The target is a bacterial toxin of the RelE/ParE family, part of a type II toxin-antitoxin system. The site considered here spans a strand near its N-terminus, parts of its helices, and a loop and strand toward its C-terminus.

Target sequence: MPSKKVGLHEAAFAEAQAAYDWYATRNPAAAAAFIDELDHAIEQIGMFPDTGPSHLSGTRRYVMRRFPFTVIYRERERTIEIVAVAHARRRPGYWKERLKH

The binder is a nanobody of 116 residues, with this starting sequence: EVQLVESGGGLVQAGGSLGLSCSASGLIFGPYEMGWYRQAPGKQREFVARISLFGNTNYADTVKGRFTISRDNAKNTVYLQMNSLKPEDTAVYYCSSSGGGDDDYWGQGTLVTVSS

Computed backbone of the complex, before any changes:
Amino acid sequence: MPSKKVGLHEAAFAEAQAAYDWYATRNPAAAAAFIDELDHAIEQIGMFPDTGPSHLSGTRRYVMRRFPFTVIYRERERTIEIVAVAHARRRPGYWKERLKH
Amino acid sequence: EVQLVESGGGLVQAGGSLGLSCSASGLIFGPYEMGWYRQAPGKQREFVARISLFGNTNYADTVKGRFTISRDNAKNTVYLQMNSLKPEDTAVYYCSSSGGGDDDYWGQGTLVTVSS
Repeated sequence: MPSKKVGLHEAAFAEAQAAYDWYATRNPAAAAAFIDELDHAIEQIGMFPDTGPSHLSGTRRYVMRRFPFTVIYRERERTIEIVAVAHARRRPGYWKERLKH
Repeated sequence: EVQLVESGGGLVQAGGSLGLSCSASGLIFGPYEMGWYRQAPGKQREFVARISLFGNTNYADTVKGRFTISRDNAKNTVYLQMNSLKPEDTAVYYCSSSGGGDDDYWGQGTLVTVSS
């Protein structure tokens, strides 16, 4: 199946960058693994957007297997928007304001 | 309005090098993937290279080892360093980005001519 193009909300981009930076200062191998798993998650989301479990406010989620993050996304007409790269300790739904665009 | 602006094209002799850049402005969403495509006269547009947010790259077989893609995430800018150029590399080069909503975005292109 053709995959949809994926873009990150500004705040989701910042979250992904912050997570990477945190790992990179502590364990470069973990930082590399985080990027690999995030890239894989985004590829899967683009290819199979309907398979992620439904989540709050019409979003879906992809739970990263090796890291305590969940990728929150929504399907647009021709693209997929990553709304958050949410750490497991964040308040559920903290990203909802990002959907009003 | 989303704009992609390519620059750096020109005339170069075979075996030479040329660097292209593409700046994105007006994006609502940060593009996870940016890339380069090219179109020679009378041919279909073809994939050249792509790069993800964190530096994972893919190249067409015809350019591997000669071209290098990179990006500056703070500037939403993608670069293509082209070395060991061949006349077959002559084309209009387009940058691409996803991250401005529902549509793919393409620049207006920059012409690269490689003379033998």

Residues are numbered sequentially along each chain, not by an antibody scheme. All structures and changes in binding described here are computed by a model that judges predicted interfaces, and none is measured.

Step 1 makes three swaps in the starting nanobody: G30W and Y32M in CDR1, and G101S in CDR3. The model cannot place the starting design reliably, so the old residues have no assignable contacts. The predicted effect is negative. The variant has no reliable placement either, which leaves the result unexplained, and the start remains the running best.

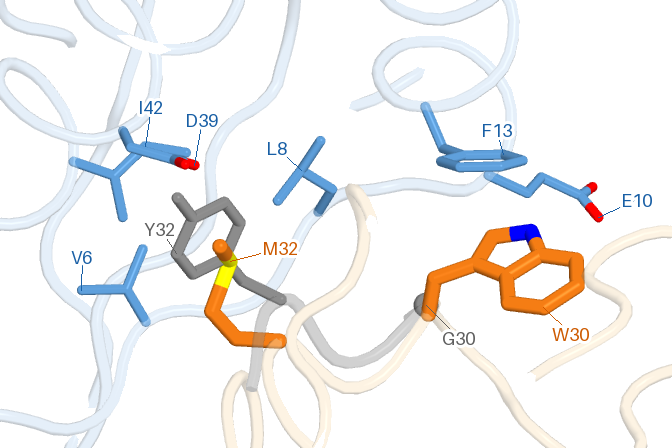
Y32M and G30W near target V6, L8, F13 and D39, with old side chains in gray, new ones in orange and target residues in blue. Throughout, dashed lines are the polar contacts of just the one model drawn; the description keeps to bonds found in a majority of the models.

Step 2 tries S98A in CDR3, again with no known contacts for the old residue. Predicted affinity rises, and the swap is carried forward. The nanobody now takes a definite position, with A98 against target K5. Removing the hydroxyl may favor contact with the hydrocarbon part of that lysine, or help CDR3 settle into a suitable shape.

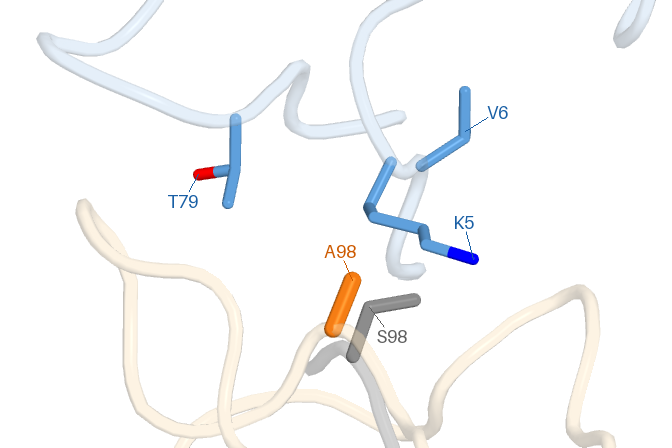
S98A beside target K5, V6 and T79.

Step 3 is F29L in CDR1, where the phenylalanine lies against target G7, L8 and E81. By the model, the variant is much less likely to bind, and it no longer docks convincingly. Leucine is still hydrophobic, but it may cover these strand residues less well than a flat ring, and its side chain offers no hydrogen bonds in return.

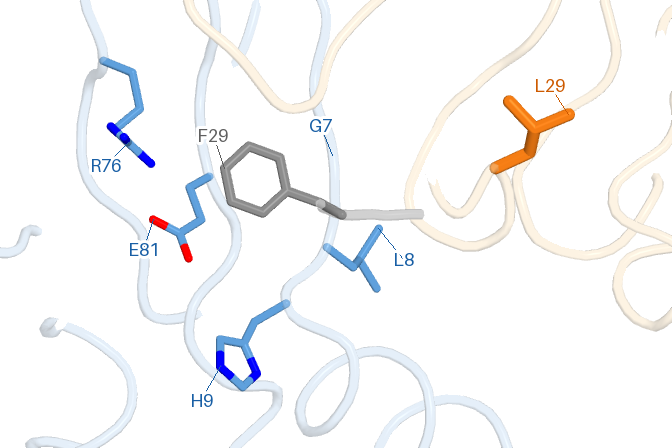
F29L overlaid on the earlier design's pose, with target G7, L8, H9 and E81.

Step 4 reverses a CDR3 charge with D102K. The aspartate touches target E77 and hydrogen-bonds to its backbone, while sitting close to its negative charge. Predicted affinity falls, and the placement becomes uncertain. Charge alone would favor lysine next to E77, so the backbone bond may matter more, or nearby target R76 and R78 may disfavor another positive group.

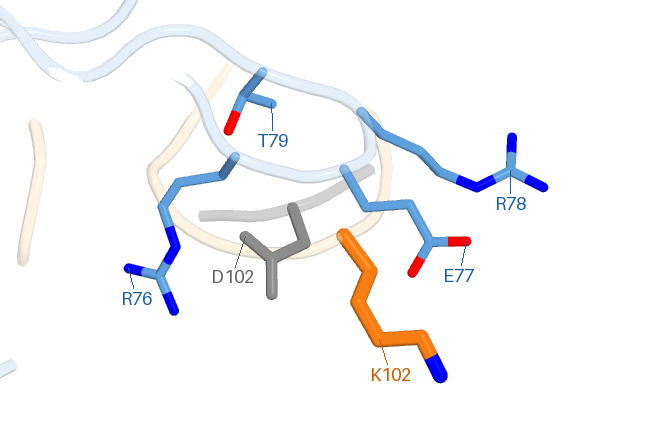
D102K at target R76, E77, R78 and T79.

Step 5 combines Y32W, F54I and D102Q. Binder Y32 pairs with the backbone of target V6, hydrogen-bonds to D39 and rests against L8, L38 and I42. F54, in CDR2, contacts target A16, Q17, Y20, I35 and L38, while D102 meets target E77. The predicted effect is strongly negative, and no dependable complex emerges. Tryptophan may crowd its site and isoleucine may underfill its own, but the three swaps cannot be judged separately.

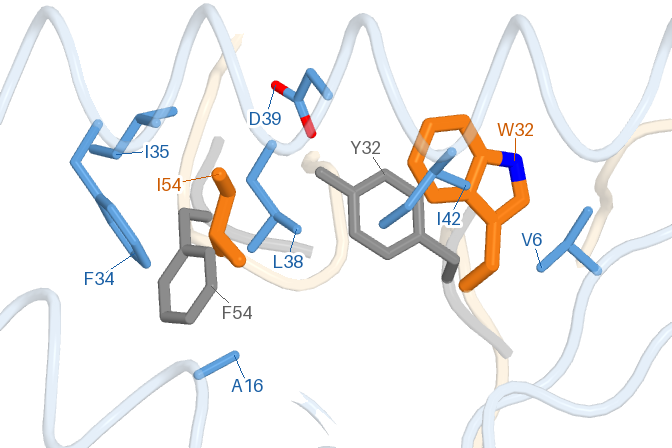
Y32W and F54I among target V6, A16, I35, L38, D39 and I42.

Step 6 introduces A98P, replacing the alanine that touches target K5. This design is less likely to bind, by the model, and lacks a settled position. Proline restricts the backbone and removes its amide hydrogen, which could distort the base of CDR3.

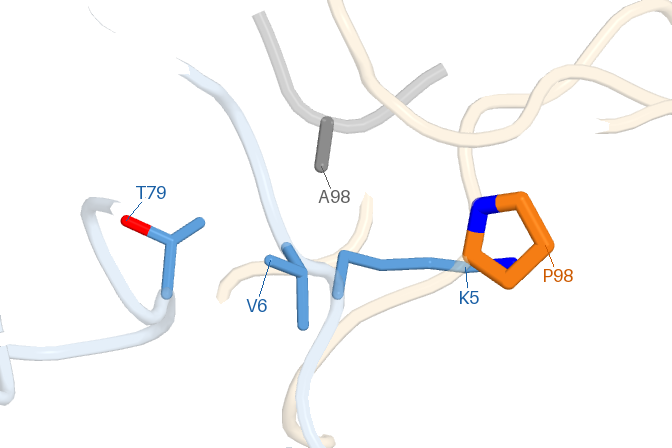
A98P overlaid on the earlier design's pose, with target K5, V6 and T79.

Step 7 adds a side chain in CDR1 with G30E. The glycine's contact is a backbone-to-backbone hydrogen bond with target L8. Predicted affinity is essentially unchanged, so the swap is not kept. Glutamate preserves the bond and touches target L8 and F13, and binder F29 reaches target H101. The added contact may be offset by the cost of putting a charge beside hydrophobic residues.

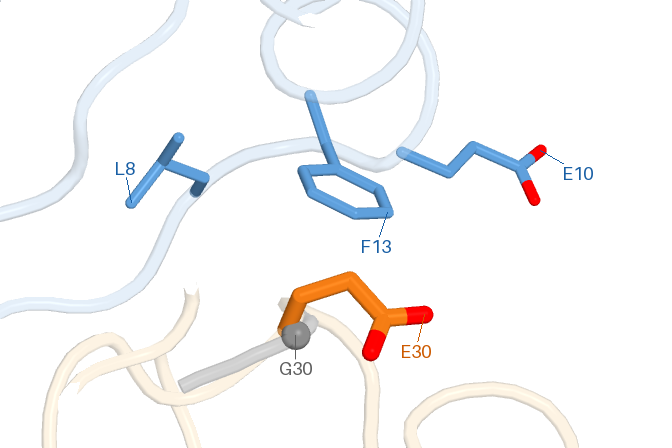
G30E with target L8, E10 and F13.

Step 8 tests D102S, a small neutral replacement for the aspartate bonded to the backbone of target E77. The predicted effect is negative, and the model loses confidence in the placement. Neither removing nor reversing this charge helps, which suggests that aspartate contributes more than its closeness to E77 costs.

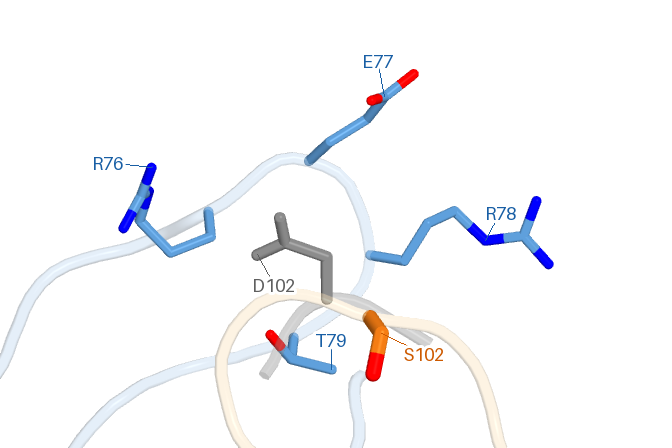
D102S next to target R76, E77, R78 and T79.

Step 9 makes G30L, at the glycine whose backbone pairs with target L8. By the model, this variant is more likely to bind, and it becomes the running best, carrying S98A as well. Leucine keeps the backbone bond and leans on target F13. The nanobody shifts, bringing its F29 against target H101 and its F54 against target D39. Glutamate also reaches F13 but brings no gain, so the nonpolar character of leucine probably suits this aromatic neighbor better.

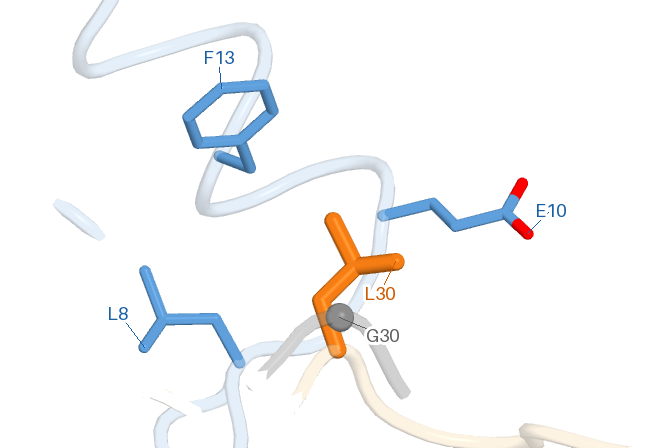
G30L with target L8, E10 and F13.

Step 10 changes every CDR, with F29Q, N56R and D103Y. Beforehand, F29 covers target G7, L8, H9, E81 and H101, and N56 hydrogen-bonds to target D39. D103 touches target R78 and bonds through its own backbone to target K5. Predicted affinity rises, and all three swaps join the running best.

Q29 stays against target G7 and E81 and adds hydrogen bonds to T79 and the backbone of I80. R56 forms salt bridges with target D39 and E43 and bonds to the backbone of D36, while Y103 rests on R78 without the K5 bond. Binder S52 gains a hydrogen bond to target D39, although binder I28 leaves target H101. Better polar pairing with the strand and the acidic helix is a plausible reason, but this step alone cannot divide the credit.

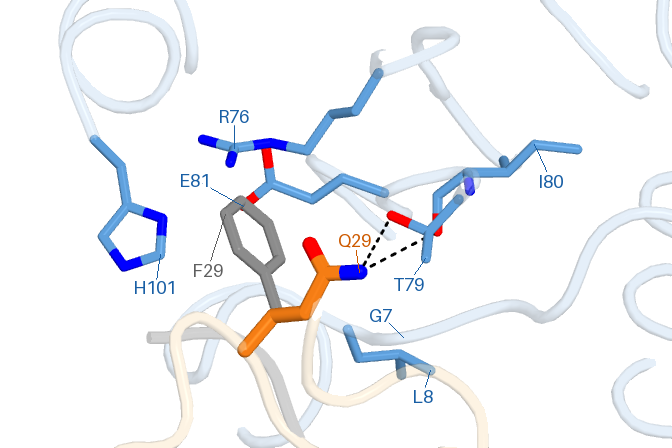
F29Q among target G7, L8, T79, I80 and E81.

Step 11 applies Y32F, A98R and G101D. The tyrosine sits against target V6, L8 and I42 and hydrogen-bonds to D39, the alanine meets K5, and the glycine only grazes T79. Predicted affinity falls sharply, with no trustworthy arrangement of the chains. The missing hydroxyl, a bulky positive residue near K5 or a less flexible CDR3 could each contribute.

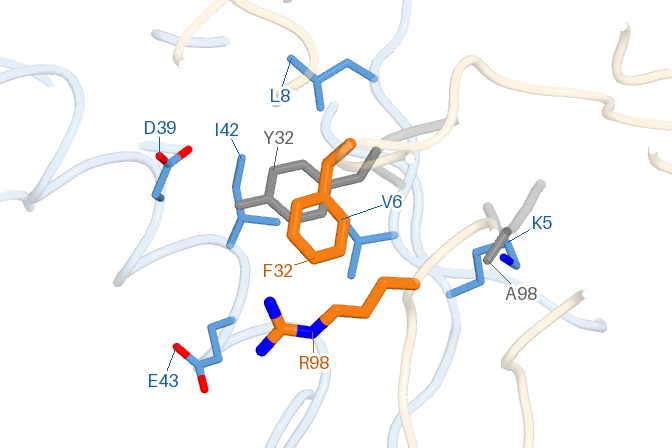
Y32F and A98R near target K5, V6, L8, D39 and I42.

Step 12 is P31K, at a CDR1 proline that only brushes target V6 and G7. The predicted effect is strongly negative, and the docking becomes unreliable. Such slight contacts do not explain the loss. Proline may instead hold CDR1 in the shape that lets its neighbors, L30 and Y32, pair with the target's backbone.

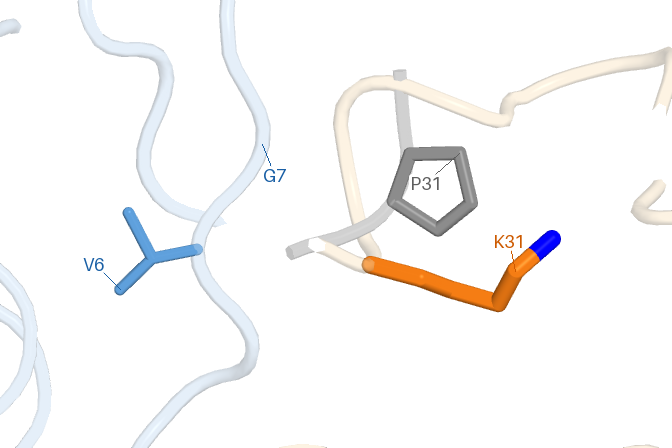
P31K beside target V6 and G7.

Step 13 restores the original residue with Q29F, replacing the glutamine that hydrogen-bonds to target T79 and I80. The design is far less likely to bind, by the model. The ring regains its contacts with target G7, L8, H9, E81 and H101 but cannot make those bonds, and binder S52 and F54 lose their contacts with target D39. This isolates position 29: in this background, well-placed hydrogen bonds appear to be worth more than broader contact.

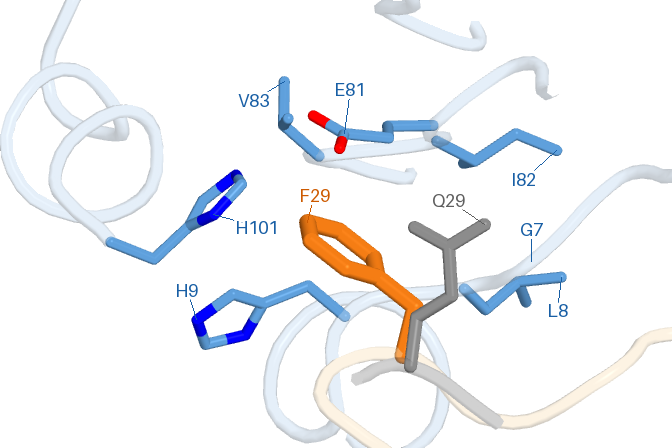
Q29F with target G7, L8, H9, E81 and H101.

Step 14 enlarges a CDR3 ring with Y103W, where tyrosine lies against target R78. Predicted affinity falls steeply. Tryptophan gives up R78 and makes only glancing contact with target T79. Binder Q29 loses its bond to T79, and binder L30 no longer rests on target L8 and E10. The larger ring seems to fit poorly and to disturb CDR1 as well.

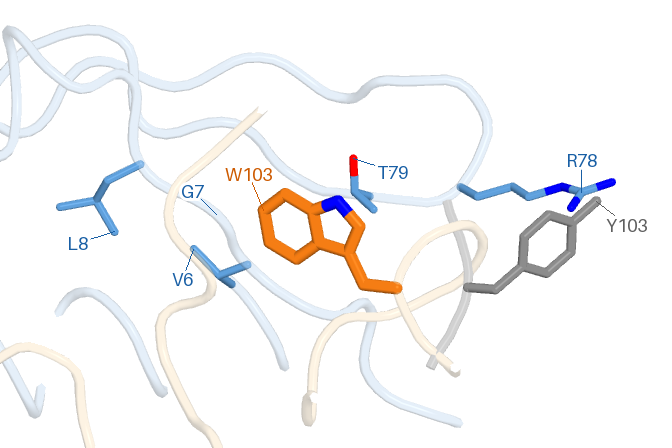
Y103W near target V6, G7, L8, R78 and T79.

Step 15 brings together Y32D, S52N and Y103R. Y32 contacts target V6, L8 and I42, both it and S52 hydrogen-bond to target D39, and Y103 touches target R78. The predicted effect is negative. N52 still bonds to D39, but D32 keeps only the backbone bond to V6, and R103 finds no lasting partner. Binder R56 also loses its salt bridge to target E43. Lost aromatic contact and like charges near D39 and R78 are likely causes, though no single swap can be blamed.

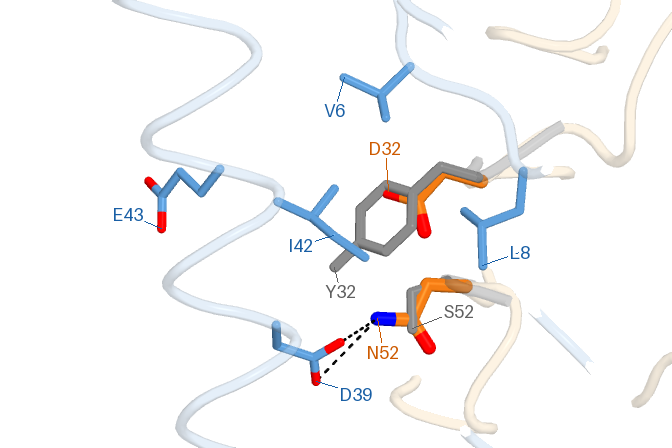
Y32D and S52N with target V6, L8, D39, I42 and E43.

Step 16 makes Y32P alone, at the tyrosine that bonds to target D39 and the V6 backbone while touching V6, L8 and I42. By the model, binding is much less likely. Proline still touches V6 and I42, but L8 and both bonds are lost, as expected for a small residue with neither a hydroxyl nor an amide hydrogen. Binder G100 gains a backbone bond with target V6, and binder D104 a salt bridge with target K5, apparently too little to compensate.

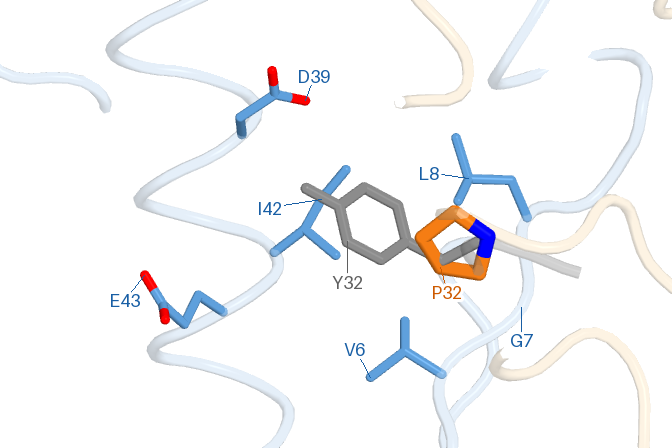
Y32P among target V6, G7, L8, D39 and I42.

Step 17 tries L53W in CDR2, where leucine nestles against target L8 and F13. Predicted affinity falls by a large margin. Tryptophan keeps F13 and hydrogen-bonds to target Q17, but leaves L8. Binder F54 gains target Q17 and Y20, while Q29 loses its bond to target T79, and L30 and Y32 lose side-chain contact with target L8 and V6. The extra bulk may draw the nanobody toward the helix at the expense of the strand.

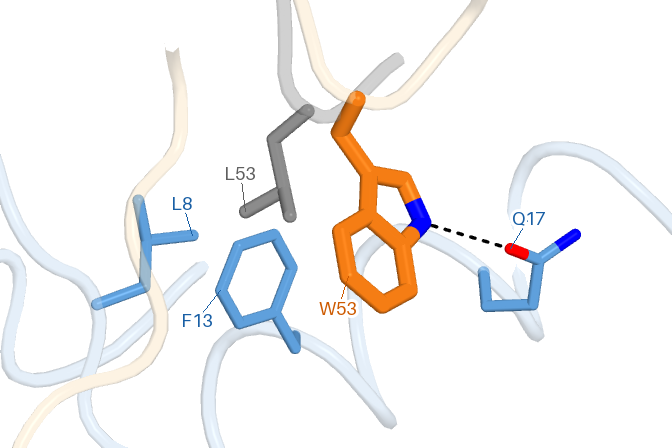
L53W beside target L8, F13 and Q17.

The best design overall comes from step 10 and carries F29Q, G30L, N56R, S98A and D103Y. Its predicted affinity is far above that of the start, and the model is confident in its interface.

Final sequence: EVQLVESGGGLVQAGGSLGLSCSASGLIQLPYEMGWYRQAPGKQREFVARISLFGRTNYADTVKGRFTISRDNAKNTVYLQMNSLKPEDTAVYYCSSAGGGDYDYWGQGTLVTVSS

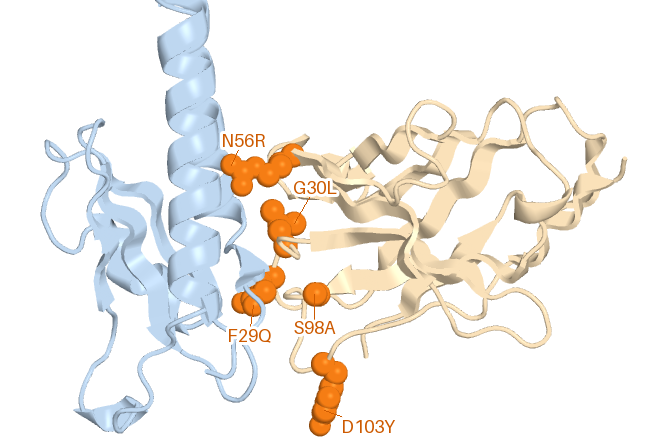
The final complex, with the target in pale blue, the binder in pale orange and the side chains that differ from the start as orange spheres.

The predictions favor a binder that pairs its backbone with the target's V6 to L8 strand, here through Y32, G99 and L30, with P31 probably shaping CDR1. Binder position 32 is best served by tyrosine, which combines hydrophobic contact with a bond to target D39. Position 29 favors glutamine, which reaches target T79 and I80. Nonpolar L30, L53 and F54 cover the patch around target L8 and F13, while S52 and R56 meet the acidic helix, although neither of these two is tested alone. In CDR3, the model prefers a small alanine at 98, aspartate at 102 and tyrosine at 103 against target R78.

The predictions argue against tryptophan at 53 or 103, proline at 32 or 98, and lysine at 31. They also disfavor trading Q29's hydrogen bonds for a hydrophobic ring, or replacing D102 merely because a like charge lies nearby.